Interviewer: The target is a histone acetyltransferase Rv0428c-like SH3 domain-containing protein, or possibly one domain of it: MPPRQFLLTAEPGIRVVVRYRIDDGLTDALGYLLDTSDNSCTVRTRTSDVEIPLAMVIAAKEVPPPPPRRQSVRHAGGSLPPA

The starting binder is a nanobody: QLQLQESGPGLVKPSETLSLTCTVSGGSISSGAYFWGWIRQPPGKGLEWIGDILYGESTLYNPSLENRVTISVDTSKNQFSLKLSSVTAADTAVYYCARSDIEDVIIHKGRVRGQGTLVTVSS

This is the structural model for those sequences.
């Protein structure tokens, strides 16, 4: 599926990787898809919310949750695994 | 200390499948914090991203190669592999396997990679 179509039709809140162009080459945003507009998407990574122009996107895909590093008992407002 | 080593045939005939293996030592390919992937450099040209695998299951391929490329893992051997089908002379390159950190890491610059292996596609 083309990455633009994937990002426009994906459910908000799924975990994604978005690979996109920057001045120095390609980079990734790995995290939770917050929203997609006609021109950009926003991915919540472990460190920041990244707004990415769809025109710069090279590839995008849903990814599974990361493997657990440690067990956590704080859910429903508690810990999430790192993005 | 993490080390990556490419292995596989250095000469492949046109129309056949290029097959390479990366052996990882000093770290686990099952880690959730890294991409494990392949890049290549044709003679006299820049680096080209081929694809990555994340968490041993999710693959992300360069769209220009997607219909010909497969990346897979063998966690029991701590190895991952590249298969590139239907090769031509244009696929002649030095092939590198690599690990990159997730987030804010420039794919071509921030990666730990092997020494590279030249694969020549020739009759």
């Amino acid at each position: 599926m083309p990455p633009r179509q994937f990002l426009l039709t994906a459910e908000p809140g799924i975990r994604v990787v978005v690979r996109y162009r920057i001045d120095d080459g390609l980079t990734d945003a790995l995290g939770y898809l917050l929203d997609t507009s006609d021109n950009s998407c926003t991915v919540r990574t472990r460190t920041s919310d990244v707004e990415i122009p769809l025109a710069m996107v090279i590839a995008a895909k849903e990814v599974p949750p990361p493997p657990p590093r440690r067990q956590s008992v704080r859910h429903a407002g508690g810990s999430l695994p790192p993005a | 200390q993490l080390q990556l080593q490419e292995s596989g045939p250095g000469l492949v005939k046109p129309s056949e499948t290029l097959s390479l293996t990366c052996t990882v030592s000093g770290g686990s390919i099952s880690s959730g914090a890294y991409f494990w992937g392949w890049i290549r450099q044709p003679p006299g040209k820049g680096l080209e991203w081929i694809g990555d695998i994340l968490y041993g299951e999710s693959t992300l391929y360069n769209p220009s190669l997607e219909n010909r490329v497969t990346i897979s893992v063998d966690t029991s051997k701590n190895q991952f592999s590249l298969k590139l089908s239907s090769v031509t002379a244009a696929d002649t390159a030095v092939y590198y396997c690599a690990r990159s950190d997730i987030e804010d890491v420039i794919i071509h610059k921030g990666r730990v990679r092997g020494q590279g292996t030249l694969v020549t596609v020739s009759s």

Where does it sit?

Designer: Mostly across the target's strands, where nonpolar V17, L26, L30 and A59 lie among charged R15, R19, D28 and K61. Target loops contribute I22, D24, V63 and P64. Numbering is sequential along each chain and follows no antibody scheme. All structures and outcomes here are computed predictions, untested by experiment.

Interviewer: Call the best design so far the template. Its CDR2 residue S58 only grazes target K61 through P64. Does S58I leave affinity intact?

Designer: Predicted affinity actually rises sharply. Isoleucine packs against target K61, V63 and P64, probably burying nonpolar surface that serine leaves exposed. Binder L60 also gains contact with target K61, while binder L54 loses target V63. This design becomes the template.

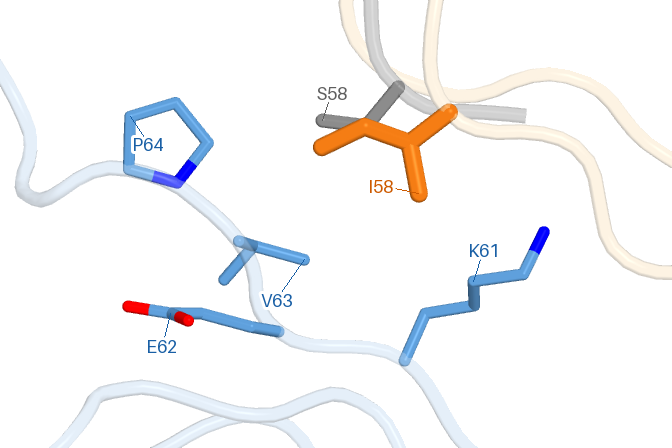
S58I beside target K61, E62, V63 and P64, with the old side chain gray, the new one orange and target residues blue. Here and below, any dashes link polar atoms that lie close in one sampled model; the discussion ignores those that don't recur across predictions.

Interviewer: True or false: I58L, replacing that isoleucine against target K61, V63 and P64, makes a weaker binder.

Designer: True, it is predicted to be much weaker. Leucine keeps target K61 and V63 but loses P64. The two side chains are the same size, so the position of the branch seems to matter.

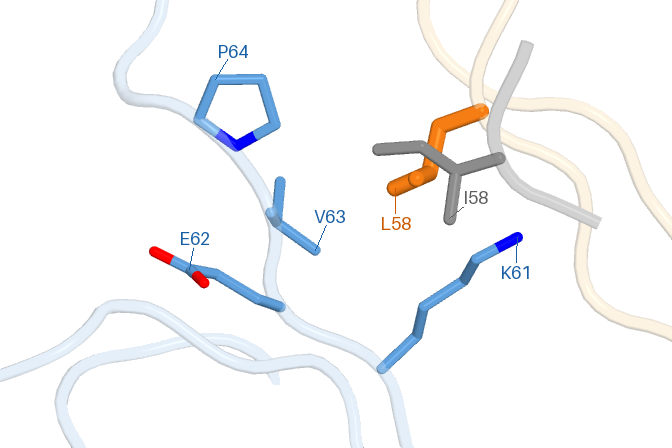
I58L with target K61, E62, V63 and P64.

Interviewer: In CDR1, F35 rests on target V17 and D28. Would you expect F35N to loosen the hold?

Designer: Yes, the modelled hold loosens greatly. Asparagine only brushes target R19 and D28. A small polar group probably cannot cover the valine as the ring does.

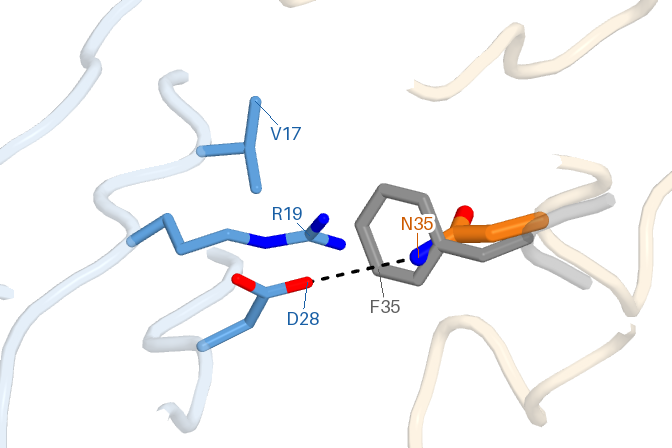
F35N with target V17, R19 and D28.

Interviewer: Back at binder I58, against target K61, V63 and P64, would I58F bind better or worse than the template?

Designer: Worse, by prediction. Phenylalanine keeps those partners and adds target V17 and E62, while binder F35 trades target D28 for L30. The ring may disturb neighbouring packing, so touching more need not mean fitting better.

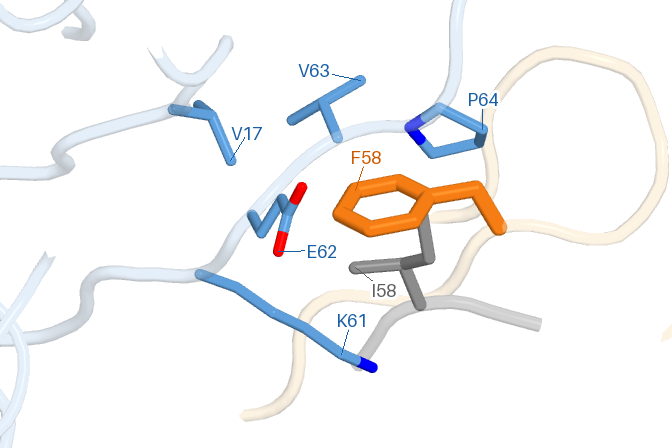
I58F among target V17, K61, E62, V63 and P64.

Interviewer: In CDR3, E103 lies against target T45, and V105 skims target L26 and T27. Are E103D and V105A together likely to hurt?

Designer: Yes, they are predicted to weaken binding. Yet binder D103 forms a salt bridge with target R46, binder A105 makes a backbone hydrogen bond to target T27, and binder H108 meets target L26. These gains don't explain the decline, and neither mutation can be singled out.

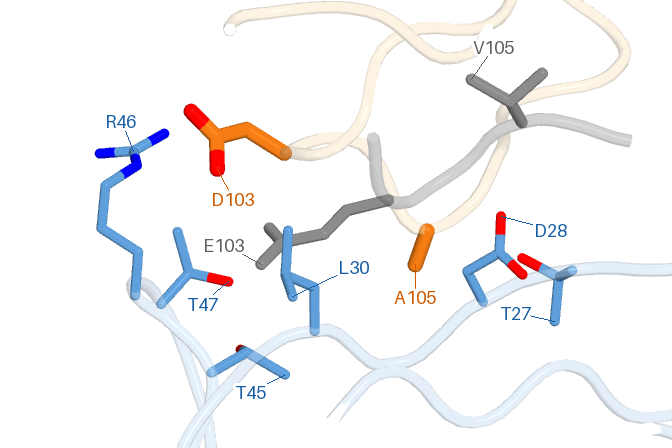
E103D and V105A with target T27, D28, L30, T45, R46 and T47.

Interviewer: Binder I106 has only glancing contact with target D24 and L26. What would you expect from I106H?

Designer: Weaker predicted binding. Histidine merely grazes target I22, D24, L26 and T27, although binder I107 gains packing against target T27 and D28. This position may prefer an aliphatic side chain to a ring.

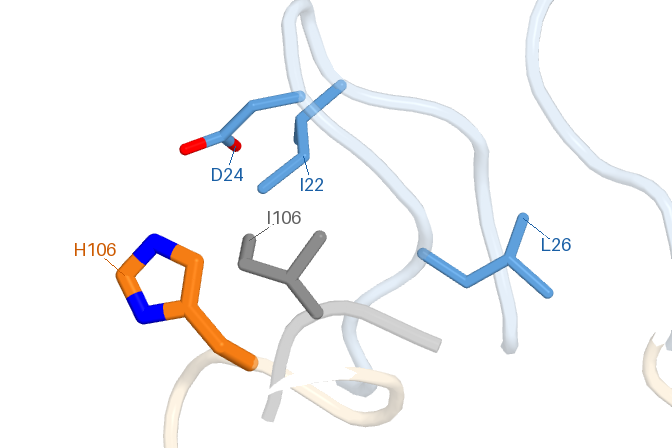
I106H near target I22, D24 and L26.

Interviewer: Does I58E, at the binder position covering target K61, V63 and P64, leave affinity intact?

Designer: No, computed affinity drops steeply, and no reliable binding arrangement emerges. Despite the nearby lysine, a charged group probably suits this largely nonpolar patch poorly.

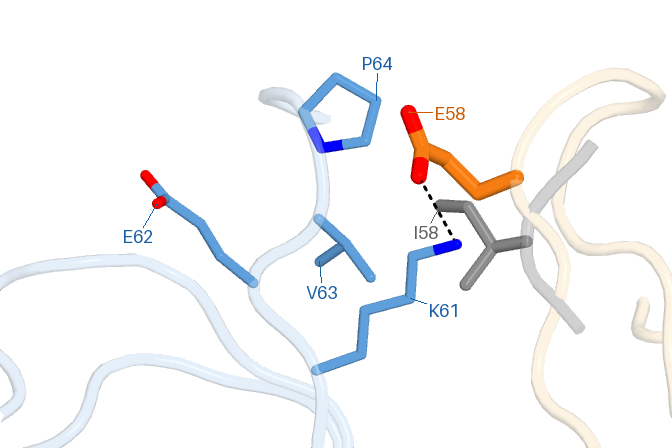
I58E with target K61, E62, V63 and P64.

Interviewer: Y55 in CDR2 hydrogen-bonds to target R15 and leans on target P64. True or false: Y55T weakens binding.

Designer: True, and the predicted loss is large. Threonine makes no lasting contact with the target, presumably because it is too short to reach either partner.

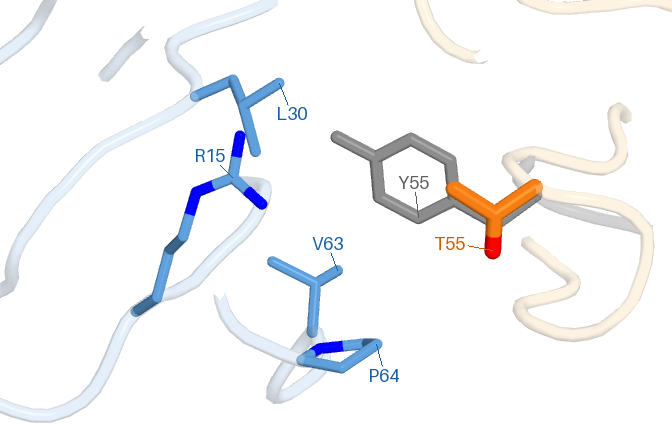
Y55T with target R15, L30, V63 and P64.

Interviewer: Binder I58 covers target K61, V63 and P64, while binder V105 brushes target L26 and T27. Would I58G with V105D loosen the hold?

Designer: Yes, the predicted hold is far looser, and the binder cannot be placed with confidence. Losing isoleucine's packing is a plausible cause, but the added aspartate may contribute.

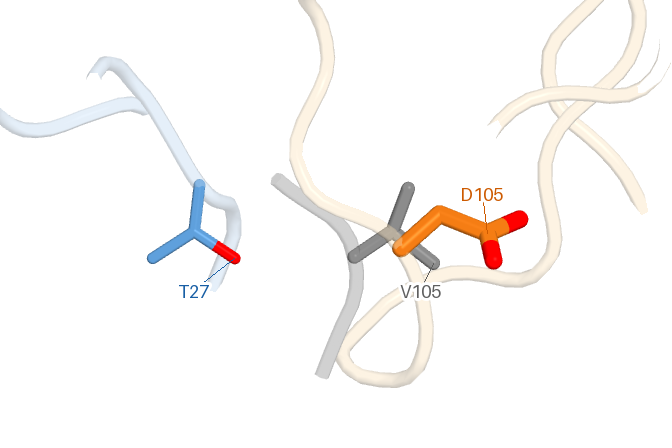
V105D beside target T27.

Interviewer: Binder E103 touches target T45, and binder I107 sits on target L26. Would E103D with I107F bind better or worse?

Designer: Far worse in the prediction. Binder D103 again pairs with target R46, and phenylalanine retains target L26. Binder L54 and V105 gain target L30 and T27, respectively. The contacts offer no clear explanation. Both designs containing E103D fall behind, but neither isolates it.

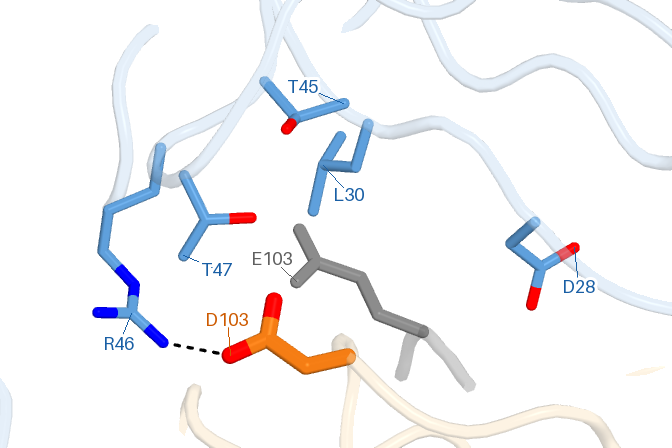
E103D with target D28, L30, T45, R46 and T47.

Interviewer: Binder Y55 engages target R15 and P64, and binder E103 meets target T45. Is Y55E with E103K likely to hurt?

Designer: Yes, binding is expected to weaken. Glutamate forms a salt bridge with target R15 but loses P64, and lysine scarcely reaches target T27. Binder L54 and V105 pick up target L30 and D24, while framework P63 loses the target's own I58. The salt bridge may only partly replace tyrosine, though the paired mutations leave that uncertain.

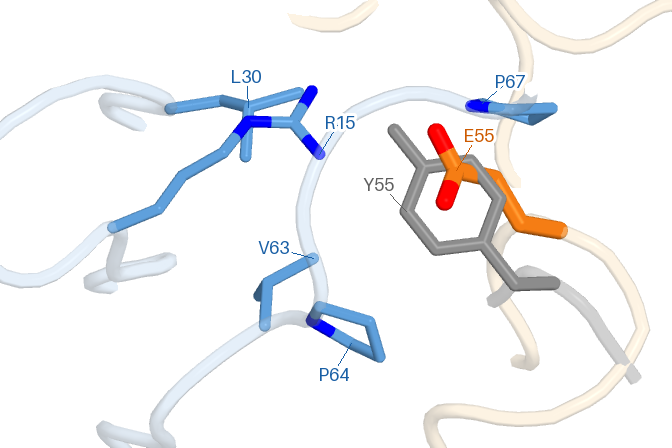
Y55E with target R15, L30, V63, P64 and P67.

Interviewer: A33 in CDR1 has no stable target contact, and binder V105 only skims target L26 and T27. What should A33D with V105I do, if anything?

Designer: Strengthen binding, according to the prediction. Binder I105 packs against target I22 and D24, while binder D33 just brushes target P67. Isoleucine's extra reach is a plausible reason, but the credit cannot be separated. Both mutations join S58I in the template.

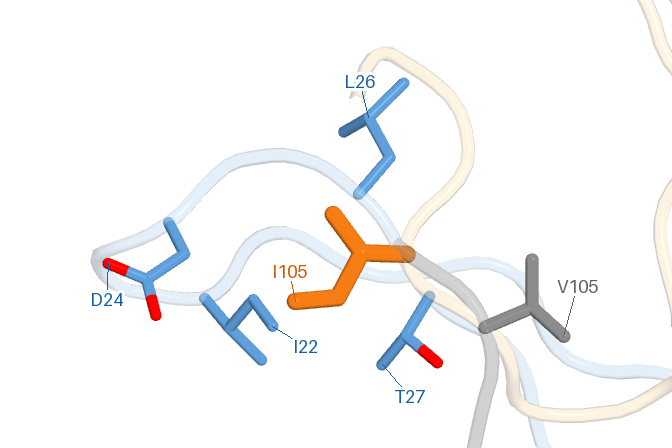
V105I with target I22, D24, L26 and T27.

Interviewer: L60 in CDR2 nestles among target V17, R19, A59 and K61. Does L60Y leave affinity intact?

Designer: No, predicted affinity falls sharply, leaving no trustworthy pose to inspect. Tyrosine is probably too bulky for the space that leucine fills.

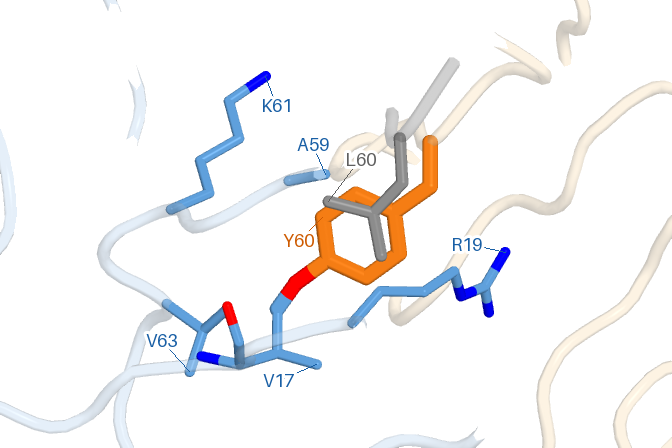
L60Y among target V17, R19, A59, K61 and V63.

Interviewer: Binder F35 now contacts target V17, R19 and D28, and binder I58 still covers target K61, V63 and P64. True or false: F35Y with I58S makes a weaker binder.

Designer: True, far weaker as modelled, with no dependable placement on the target. Restoring serine undoes a large gain and might be enough to explain this, so the effect of tyrosine's hydroxyl remains unknown.

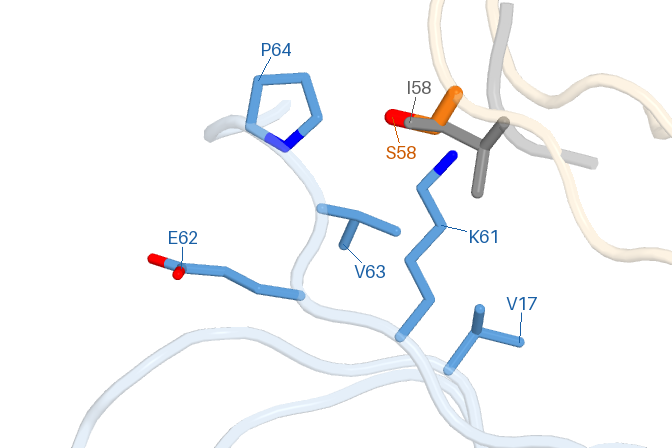
I58S with target V17, K61, E62, V63 and P64.

Interviewer: In this template, I106 packs against target R19 and L26, and its backbone hydrogen-bonds to that leucine's backbone. Would you expect I106W to loosen the hold?

Designer: Yes, the computed hold loosens greatly. Tryptophan loses both the packing and the hydrogen bond, and only grazes target T27. Its bulk probably keeps the backbones apart, consistent with a preference for an aliphatic residue here.

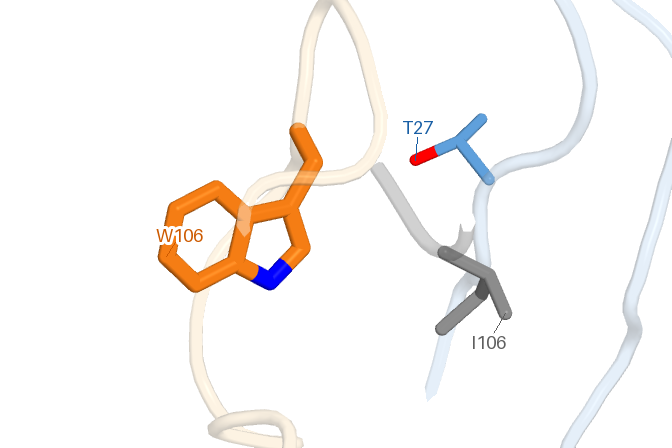
I106W near target T27, with the old binder laid onto the new pose.

Interviewer: Binder E103 now makes a backbone hydrogen bond to target T27. Would E103G bind better or worse than the template?

Designer: Better, the prediction says. Glycine makes backbone hydrogen bonds to target T27 and D28, and binder Y55 shifts its packing from target P64 to V63. Flexibility may let the loop settle against the strand, and removing a negative charge near target D28 could also help. E103G enters the template.

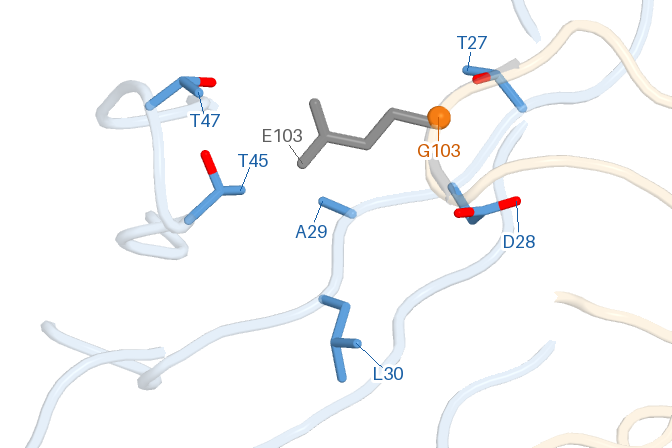
E103G with target T27, D28, A29, L30, T45 and T47.

Interviewer: Binder L60 still sits among target V17, R19, A59 and K61. Is L60N likely to hurt the interaction?

Designer: Yes, it is predicted to hurt badly. Asparagine retains only target R19. Binder Y55 loses target V63 and binder G103 loses its bond to target D28, though binder D33 gains target L30. Asparagine is roughly leucine's shape, so this site seems to need nonpolar character as well as fit.

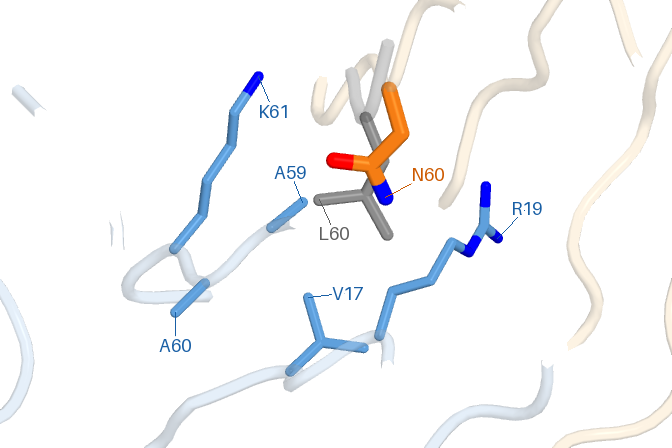
L60N among target V17, R19, A59, A60 and K61.

Interviewer: S100 in CDR3 makes no consistent contact with the target. What would you expect S100R to do?

Designer: Weaken the predicted binding. The new arginine comes close to target R19, and the positive charges probably repel. The template keeps serine.

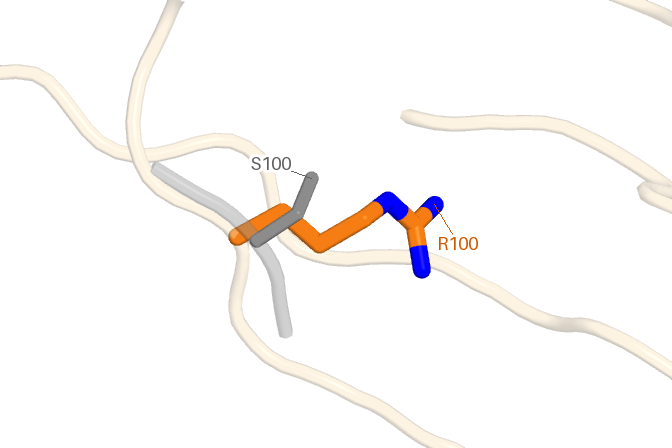
S100R, with no target residue close enough to be drawn.

Interviewer: Which design ranks best overall?

Designer: The one carrying A33D, S58I, E103G and V105I. It is predicted to bind far better than the start, and its interface is modelled with confidence.

Its sequence is: QLQLQESGPGLVKPSETLSLTCTVSGGSISSGDYFWGWIRQPPGKGLEWIGDILYGEITLYNPSLENRVTISVDTSKNQFSLKLSSVTAADTAVYYCARSDIGDIIIHKGRVRGQGTLVTVSS

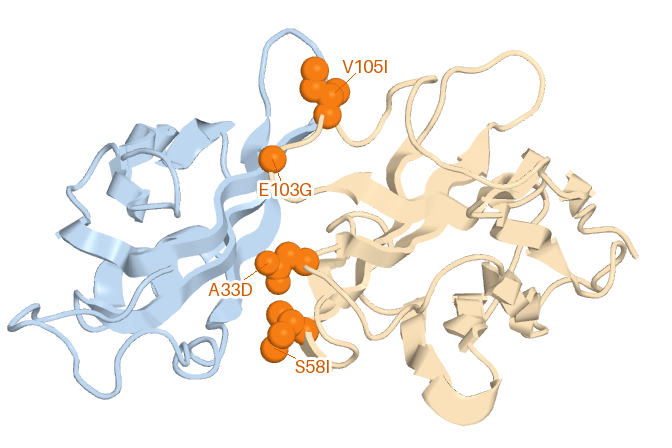
The final complex, with the target pale blue, the binder pale orange and side chains that differ from the start as orange spheres.

Interviewer: What does this target want from a binder?

Designer: The predictions favor closely fitted nonpolar side chains: binder I58 against target K61 and V63, binder L60 among target V17, R19, A59 and K61, and binder F35 over target V17, R19 and D28. Binder Y55 supplies both ring packing and a hydrogen bond to target R15. Binder W49 packs against target R19 and binder D52 forms a salt bridge with it, though neither is varied here.

In CDR3, they favor a backbone lying along target L26 to D28, with glycine at binder position 103 and isoleucine at 106. Binder I105, favored in combination with A33D, reaches target I22 and D24.

They disfavor small or charged residues at binder position 58, and even leucine or phenylalanine there. They also argue against bulky or polar replacements at 60, short polar ones at 35 and 55, rings at 106, and added positive charge beside target R19.